A threonine on a loop of a bacterial acyl-CoA thioesterase stood out in the site we will be looking at. Our starting antibody Fv surrounded it, hydrogen-bonding to it with arginines while an aspartate reached for its backbone. Every structure and outcome here was predicted by computer, and none was measured at the bench.

Here is the target, possibly one domain of the enzyme: MRFFSRKLIKPEDLNAHGTLFGGSVLAWIDEEAAIYVICQLGKSNIATKFMSEIDFVSSAKLGDIIEIGMETVHFGTTSITVKCEVRHKFTKQSIIRIDKIVFVHLDENGRPTPHGVSEPANE

And here is the starting antibody: VH: QVQLQQSGPRLVRPSQTLSLTCAISGDSISSTNVAWSWIRQSPSRGLEWLGRTRPEYSDGNYYAVSVKSRITVNPDTSRNQFTLQLNSVTPEDTALYYCARGEKTLVDVIYFEYWGQGTLVTVSS VL: QSALTQPASVSGSPGQSITISCTGTSSDVGNLYFVSWYQQHPDKAPKVLLYDVSKRPSGVSSRFSGSKSGNTASLTISGLQAEDQADYHCSSDVGVDKYVFGGGTKLTVL

Co-folded model of the target and the binder:
Amino acid sequence: MRFFSRKLIKPEDLNAHGTLFGGSVLAWIDEEAAIYVICQLGKSNIATKFMSEIDFVSSAKLGDIIEIGMETVHFGTTSITVKCEVRHKFTKQSIIRIDKIVFVHLDENGRPTPHGVSEPANE
Amino acid sequence: QVQLQQSGPRLVRPSQTLSLTCAISGDSISSTNVAWSWIRQSPSRGLEWLGRTRPEYSDGNYYAVSVKSRITVNPDTSRNQFTLQLNSVTPEDTALYYCARGEKTLVDVIYFEYWGQGTLVTVSS
Amino acid sequence: QSALTQPASVSGSPGQSITISCTGTSSDVGNLYFVSWYQQHPDKAPKVLLYDVSKRPSGVSSRFSGSKSGNTASLTISGLQAEDQADYHCSSDVGVDKYVFGGGTKLTVL
């Protein structure tokens, strides 16, 4: 798994209880996963189709630094499945795990179309 | 309800082309969310996936690396069937051949719920 | 041969629970995200018991359950019955051009 982005937790990122707001981190996850998928497929016309159960393993608070990691799990005909981990950067303690995020490659009419990729891109 | 009926020769000579047909009843070969596949079974290698066709895509055919240079899986929408052609066979290709309908899950992963009856093909001089 | 390793045989008595293992031997099958299990009686086509590690198709008994830990998937058969005597195959959907079967396990009901 590779960790691509880092976030410093700011007051606007917190819920009413002073911990990282789940909605904010899910938005960051979807964005980072989309970028990862675009790079893996070499295709920009993609959509998020499915996200599995989200394990909120631990919390983050004001001033914490977190990182978001991605790894390819499966290449389908028109789809790619990735897994995600969000963790504290320095302790490596997991915050969120998502086993499966499915993206689909779309044609110009918004319909699923083959992406032609069957192996991970080199980093 | 869904039934897959296989036909084709049971004896093929080395270097020739093995050709099998899978006729579909109770479903359409043009159905979405399925992959029409060929799988073989031998004592030495067990079950071995060979390839599939997804007629809903113009480039929806995929083959196992071990046979990719010799295999073609062709849909025939007019006859509601699909075929296996395996070129340049050797005795190593002697096996029980199955066609199967692969069910696509929500994450574009396949499992095989419907299988043909099997055709034992012997490659021998 | 196969990148998925199963024991050649297992045995159990009626009413017992047994477990059949399936272990990935390469990095691409070692994660086992998409494992299926098939039952095959003599002279019959395989029948799917489980997909996506633990999901049962309609009509499959709840006596069949699946799990995964690391690079090993497991099929558990509870309340063993005489008709469970068959070959059992695991498989992994690795991607569009790679669908791998294990070597198979012969289950004998004593």

Residues are numbered sequentially along each chain, not by an antibody scheme, which makes our threonine Thr77. The heavy chain covered its loop and reached across to Phe50 and Val102 on the target's strands. The light chain lay along the target from Val73 to Gly76. Each mutant was compared with its parent, the best design at that point.

## Mutant 1: heavy-chain 107, light-chain 95

We began with phenylalanine in place of heavy-chain Val107 and serine in place of light-chain Gly95. The valine, in CDR-H3, rested on the target's Phe50 and Val102, and the glycine, in CDR-L3, grazed its His74 and Phe75.

The pair improved predicted binding, and both mutations were carried forward. Phe107 kept the valine's contacts and added target Lys100, plausibly because a ring spans more of the strand surface. Ser95 hydrogen-bonded to the backbone of target Ser118, a residue that light-chain Val96 and Asp97 now engaged too. Either mutation could have supplied the gain.

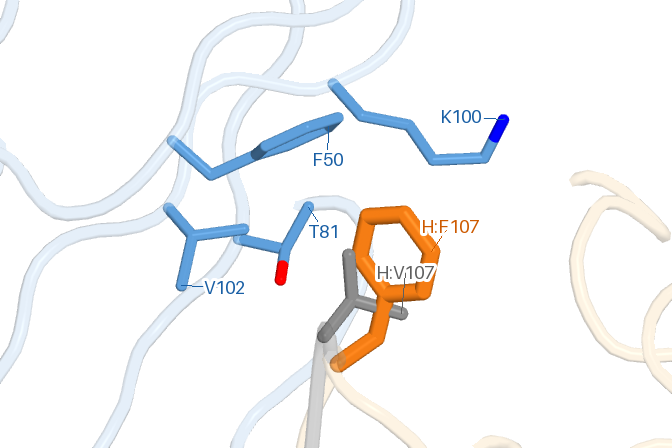
Phenylalanine (orange) in place of heavy-chain Val107 (gray), with target Phe50, Thr81, Lys100 and Val102 (blue). Throughout, dashed lines are the polar contacts of just the one model drawn; a bond that most other predictions lack is treated as absent in the text.

## Mutant 2: heavy-chain 57, light-chain 31

Next came leucine in place of heavy-chain Tyr57 and tyrosine in place of light-chain Asn31. Tyr57, in CDR-H2, lay against target Thr77, Thr78 and Pro114, while Asn31, in CDR-L1, hydrogen-bonded to target Lys83.

This mutant was expected to bind far less tightly than the parent. It could not be placed reliably on the target, so we can only suspect the loss of a flat ring against proline, of the bond to lysine, or of both.

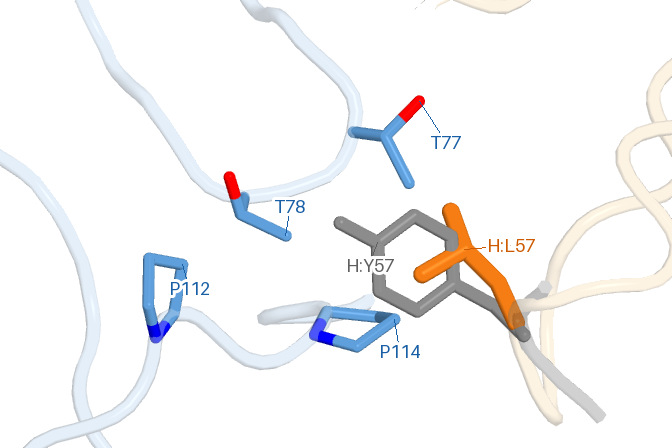
Leucine in place of heavy-chain Tyr57, laid onto the parent's pose beside target Thr77, Thr78 and Pro114.

## Mutant 3: heavy-chain 54 and 57

Here the heavy chain took histidine in place of Arg54, which hydrogen-bonded to target Thr77, and valine in place of Tyr57, the ring on target Thr77, Thr78 and Pro114.

With these mutations, predicted binding suffered. His54 hardly reached Thr77, and Val57 held only Pro114. Other residues came into contact with Thr77, but apparently did not make up for the shorter side chains.

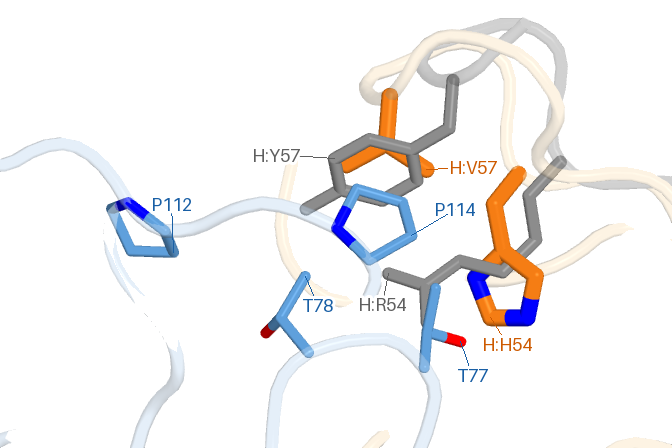
Histidine and valine in place of heavy-chain Arg54 and Tyr57, with target Thr77, Thr78 and Pro114.

## Mutant 4: heavy-chain 106, light-chain 96

This one had arginine in place of heavy-chain Leu106, which brushed target Lys49, and aspartate in place of light-chain Val96. The valine touched target Gly76 and Ser118, and its backbone hydrogen-bonded to that of target Phe75.

The combination greatly weakened modelled binding. Arg106 found target Phe50 and Asp96 bonded to target Thr77, but the backbone pairing with Phe75 vanished. So did the hydrogen bonds from light-chain Asp93 and Ser95 to target His74 and Ser118, which suggests that CDR-L3 had slipped from its seat.

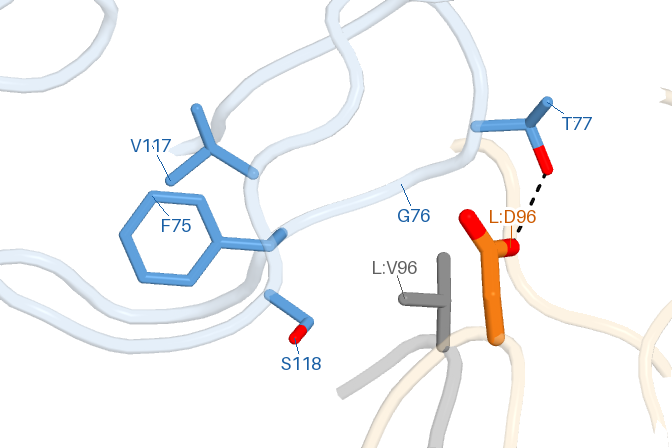
Aspartate in place of light-chain Val96, with target Phe75, Gly76, Thr77 and Ser118.

## Mutant 5: heavy-chain 59, light-chain 94

Tyrosine stood in place of both heavy-chain Asp59, which leaned on target Pro114, and light-chain Val94, which skimmed target Val73, His74 and Phe75.

The mutant was predicted to hold the target much less tightly than the parent, and no dependable arrangement emerged. One or both rings may have been too bulky.

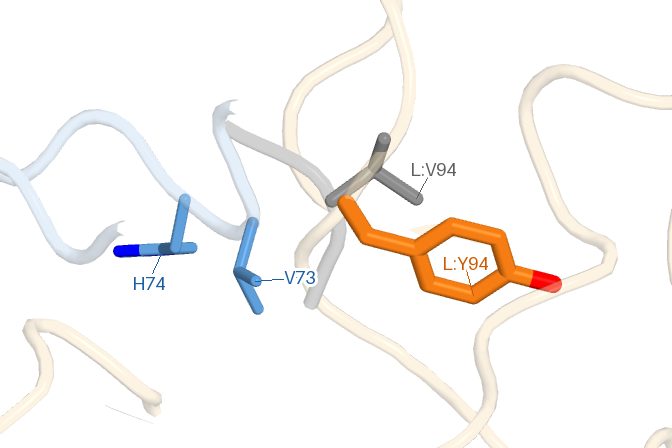
Tyrosine in place of light-chain Val94, laid onto the parent's pose beside target Val73 and His74.

## Mutant 6: heavy-chain 107, light-chain 95

Then came methionine in place of heavy-chain Phe107 and arginine in place of light-chain Ser95. The ring covered target Phe50, Lys100 and Val102, and the serine bonded to the backbone of target Ser118.

For this pair, computed binding suffered badly, and the contacts were left uncertain. A flexible methionine may replace a ring poorly, and arginine may not fit where serine did.

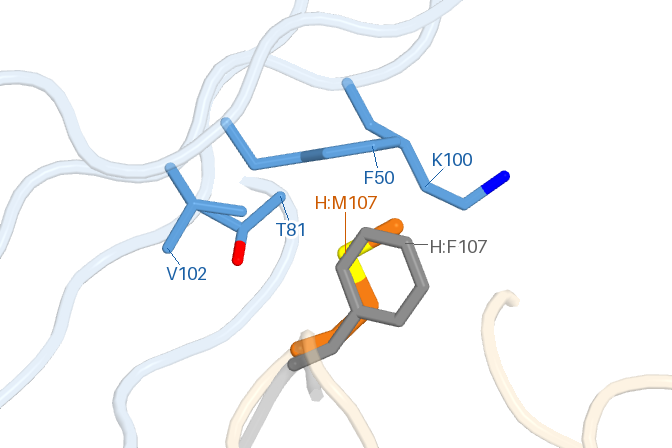
Methionine in place of heavy-chain Phe107, with target Phe50, Lys100 and Val102.

## Mutant 7: heavy-chain 54 and 108

The heavy chain now had lysine in place of Arg54, a hydrogen-bond partner of target Thr77, and arginine in place of Asp108. That CDR-H3 aspartate bonded to the target's Ser79 and to its backbone at Thr77 and Thr78.

These mutations sharply weakened predicted binding and left no trustworthy complex. A carboxylate can accept hydrogen bonds from backbone amides and hydroxyls, whereas arginine is a long, positive donor. That mismatch is the likely cause, though the lysine may have contributed.

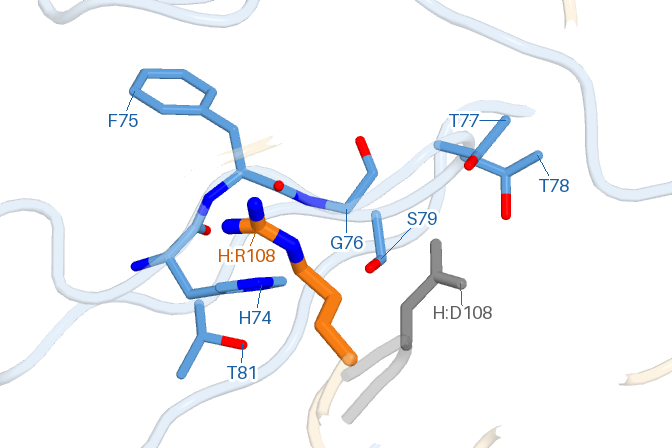
Arginine in place of heavy-chain Asp108, laid onto the parent's pose beside target Gly76, Thr77, Thr78 and Ser79.

## Mutant 8: heavy-chain 57, light-chain 95

Here we had tryptophan in place of heavy-chain Tyr57, which lay on target Thr77, Thr78 and Pro114, and lysine in place of light-chain Ser95, the partner of target Ser118.

This mutant was expected to bind far more loosely than the parent, and its position on the target was unclear. Long, positive side chains at light-chain 95 had now appeared in two poor mutants, but never alone, so the larger ring could equally have been responsible.

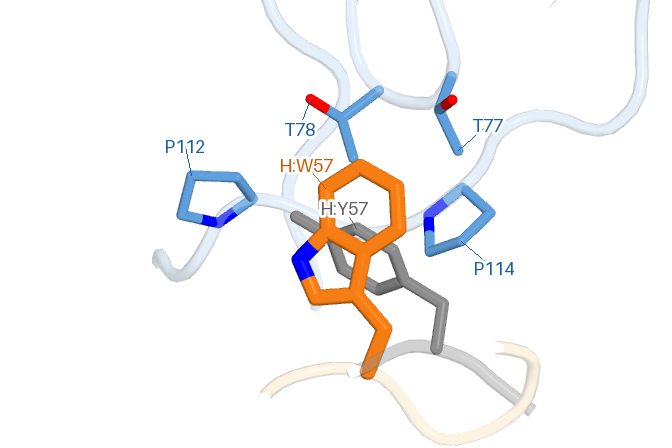
Tryptophan in place of heavy-chain Tyr57, with target Thr77, Thr78, Pro112 and Pro114.

## Mutant 9: heavy-chain 108

A single mutation followed, tryptophan in place of heavy-chain Asp108, which nestled against target Gly76 and hydrogen-bonded along Thr77 to Ser79.

Tryptophan severely weakened modelled binding, and the antibody found no convincing fit. This time we can blame one position. The target's loop probably needs a small hydrogen-bond acceptor, which a bulky indole cannot imitate.

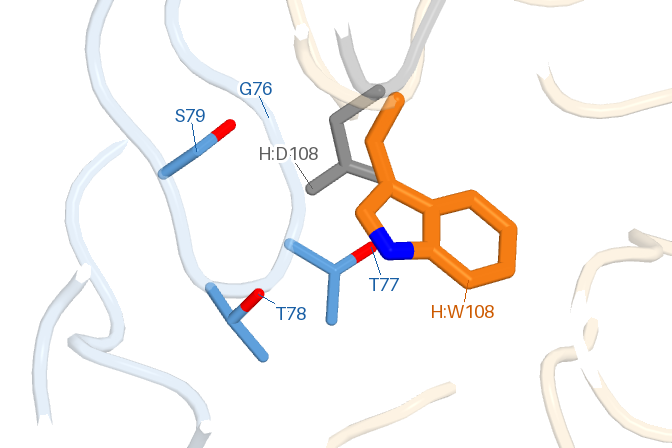
Tryptophan in place of heavy-chain Asp108, laid onto the parent's pose beside target Gly76, Thr77, Thr78 and Ser79.

## Mutant 10: heavy-chain 59

Phenylalanine went in place of heavy-chain Asp59, the CDR-H2 residue resting on target Pro114.

The mutant was predicted to bind much less tightly than the parent, with no reliable structure to inspect. Rings often sit well on proline, yet both rings tried here belonged to poor mutants. Perhaps space was short, or the aspartate helped shape its own loop.

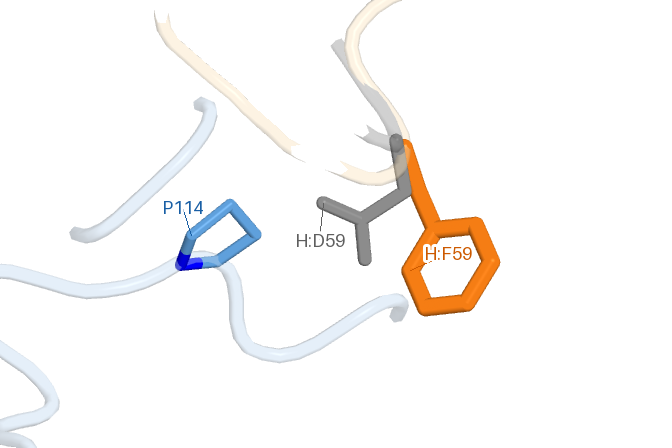
Phenylalanine in place of heavy-chain Asp59, laid onto the parent's pose beside target Pro114.

## Mutant 11: heavy-chain 108, light-chain 96

Arginine in place of heavy-chain Asp108 returned, now with tyrosine in place of light-chain Val96. The aspartate held the target's Thr77 loop, and the valine paired with its backbone at Phe75.

Here predicted binding suffered heavily, and the complex was too uncertain to read. Losing the aspartate's hydrogen bonds may have been enough, so we learned little about the tyrosine.

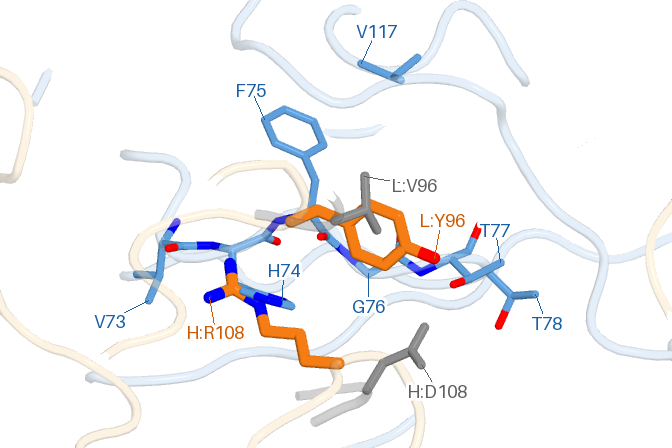
Arginine in place of heavy-chain Asp108 and tyrosine in place of light-chain Val96, laid onto the parent's pose beside target Phe75, Gly76, Thr77 and Thr78.

## Mutant 12: heavy-chain 107

Tyrosine in place of heavy-chain Phe107 added a hydroxyl to the ring on target Phe50, Lys100 and Val102.

The mutation improved computed binding, and this mutant became the parent. Tyr107 kept the same partners, and light-chain Val96 newly touched target Thr77. No hydrogen bond from the hydroxyl to the target appeared, so the contacts do not readily explain the gain.

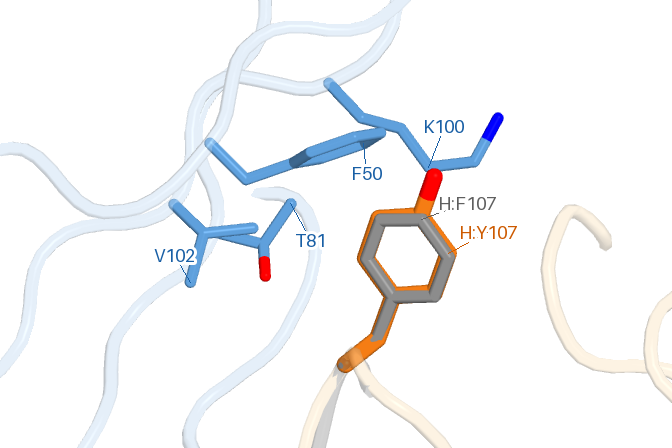
Tyrosine in place of heavy-chain Phe107, with target Phe50, Thr81, Lys100 and Val102.

## Mutant 13: light-chain 94 and 96

The light chain took glutamine in place of Val94, which grazed target Val73 to Phe75, and serine in place of Val96, which paired with target Phe75 and touched Gly76, Thr77 and Ser118.

This mutant was expected to bind less tightly than the parent. Gln94 only brushed target His74. Ser96 kept the pairing and bonded to the backbone of Gly76 and Thr77, but light-chain Ser95 and Asp97 lost their bonds to Ser118. Those losses may have outweighed the gains.

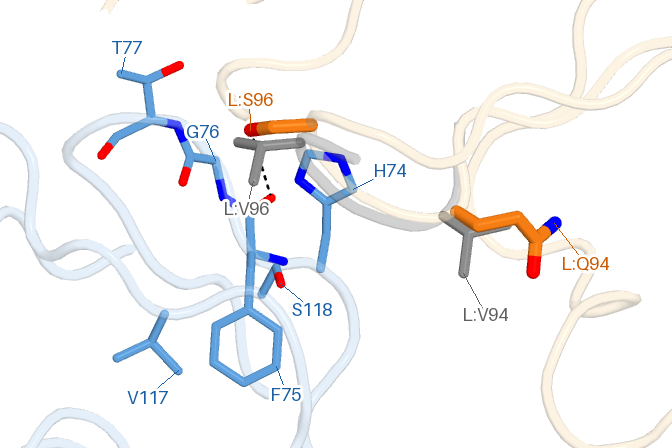
Glutamine and serine in place of light-chain Val94 and Val96, with target His74, Phe75, Gly76, Thr77 and Ser118.

## Mutant 14: heavy-chain 107

Next was glutamine in place of heavy-chain Tyr107, which spanned target Phe50, Lys100 and Val102.

With glutamine, modelled binding suffered greatly. Of those partners only Val102 remained, although light-chain Tyr33 picked up Lys100. A flexible amide was presumably a poor cover for this largely nonpolar patch.

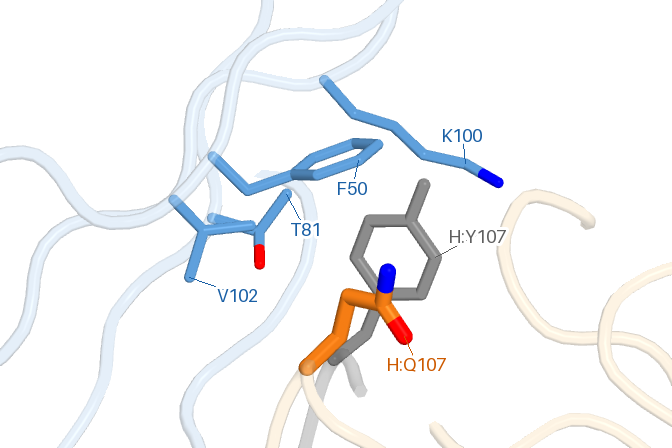
Glutamine in place of heavy-chain Tyr107, with target Phe50, Lys100 and Val102.

## Mutant 15: heavy-chain 113

Aspartate in place of heavy-chain Glu113 shortened a CDR-H3 residue that had no lasting contact with the target.

The mutation had essentially no effect on predicted binding, and the parent stayed. Asp113 likewise made no regular contact and carried the same charge, so the interface probably felt little difference.

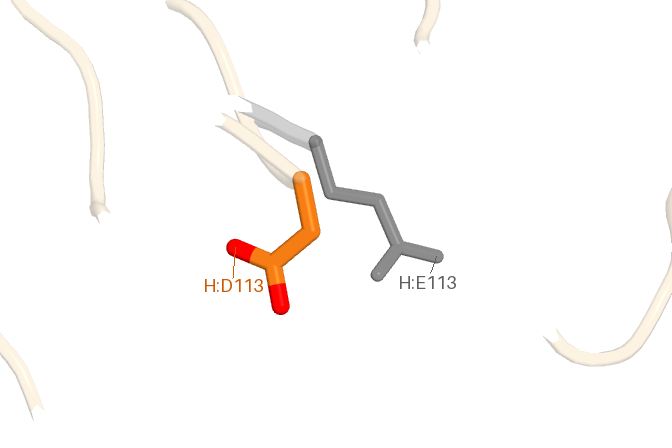
Aspartate in place of heavy-chain Glu113, with no target residue near enough to draw.

## Mutant 16: heavy-chain 60, light-chain 96

Then came phenylalanine in place of heavy-chain Gly60, which had no regular partner on the target, and asparagine in place of light-chain Val96, which met target Phe75, Gly76, Thr77 and Ser118.

This mutant was predicted to bind more tightly than the parent, and both mutations were kept. Phe60 settled on target Pro114 and Gly116, while heavy-chain Asp59 left Pro114 and heavy-chain Tyr57 bonded to the backbone of target Pro112. Asn96 preserved the Phe75 pairing and hydrogen-bonded to the target's Ser118 and its backbone at Gly76 and Val117, though light-chain Asp97 lost its bond to Ser118. The ring probably added nonpolar contact, while the amide, both donor and acceptor, bridged two stretches of the target. We cannot divide the credit.

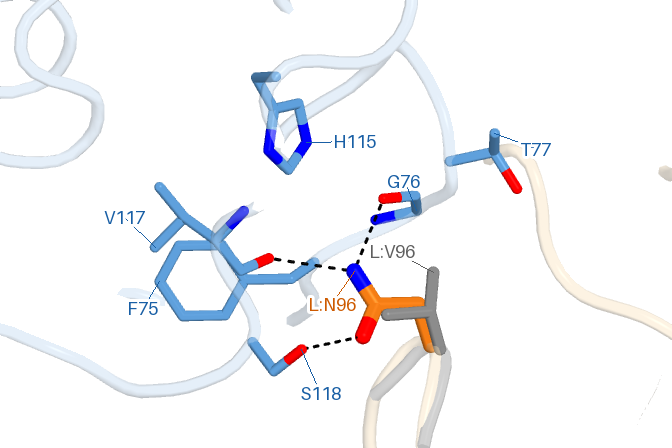
Asparagine in place of light-chain Val96, with target Phe75, Gly76, Val117 and Ser118.

## Mutant 17: heavy-chain 107, light-chain 96

Here isoleucine stood in place of heavy-chain Tyr107, the ring on target Phe50, Lys100 and Val102, and valine in place of light-chain Asn96, which linked target Gly76 to Val117 and Ser118.

Together they greatly weakened computed binding. Ile107 touched the same residues as the ring, though perhaps less snugly. Val96 kept the pairing with target Phe75 but lacked the amide's hydrogen bonds. Either change, or both, may have mattered.

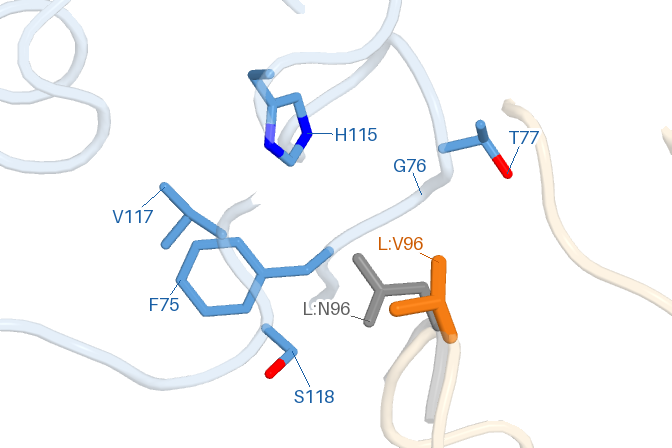
Valine in place of light-chain Asn96, with target Phe75, Gly76, Val117 and Ser118.

## What the target asked for

The best design was mutant 16, predicted to bind far better than the starting antibody. It carried heavy-chain Phe60 and Tyr107 with light-chain Ser95 and Asn96.

Here is its sequence: VH: QVQLQQSGPRLVRPSQTLSLTCAISGDSISSTNVAWSWIRQSPSRGLEWLGRTRPEYSDFNYYAVSVKSRITVNPDTSRNQFTLQLNSVTPEDTALYYCARGEKTLYDVIYFEYWGQGTLVTVSS VL: QSALTQPASVSGSPGQSITISCTGTSSDVGNLYFVSWYQQHPDKAPKVLLYDVSKRPSGVSSRFSGSKSGNTASLTISGLQAEDQADYHCSSDVSNDKYVFGGGTKLTVL

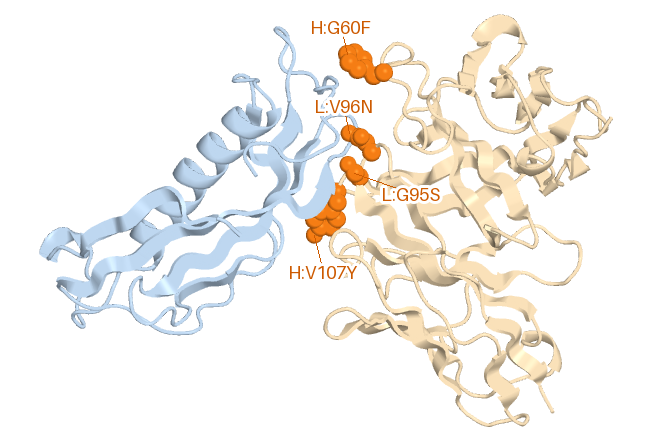
The whole final complex, with the target pale blue, the antibody pale orange and the side chains that differ from the start as orange spheres.

So what did the predictions favor? Around target Thr77, they favored a compact acceptor, heavy-chain Asp108, supported by heavy-chain Arg52, Arg54 and Tyr57. Over target Phe50, Lys100 and Val102, they favored an aromatic ring at heavy-chain 107, with tyrosine the best of those tried. Beside target Pro114, a ring was accommodated at heavy-chain 60 but was costly at 59.

In the light chain, the favored design kept Tyr33 and Phe34 on target Val73 and Asp93 bonded to target His74. It reached target Ser118 with small, neutral, polar residues at 95 and 96 while preserving the backbone pairing with target Phe75.

The clearest things to avoid were bulk at heavy-chain 108 or 59 and a flexible polar residue at heavy-chain 107. The predictions also argued against replacing heavy-chain Tyr57 or putting charge at light-chain 95 or 96, although that evidence came only from paired mutations.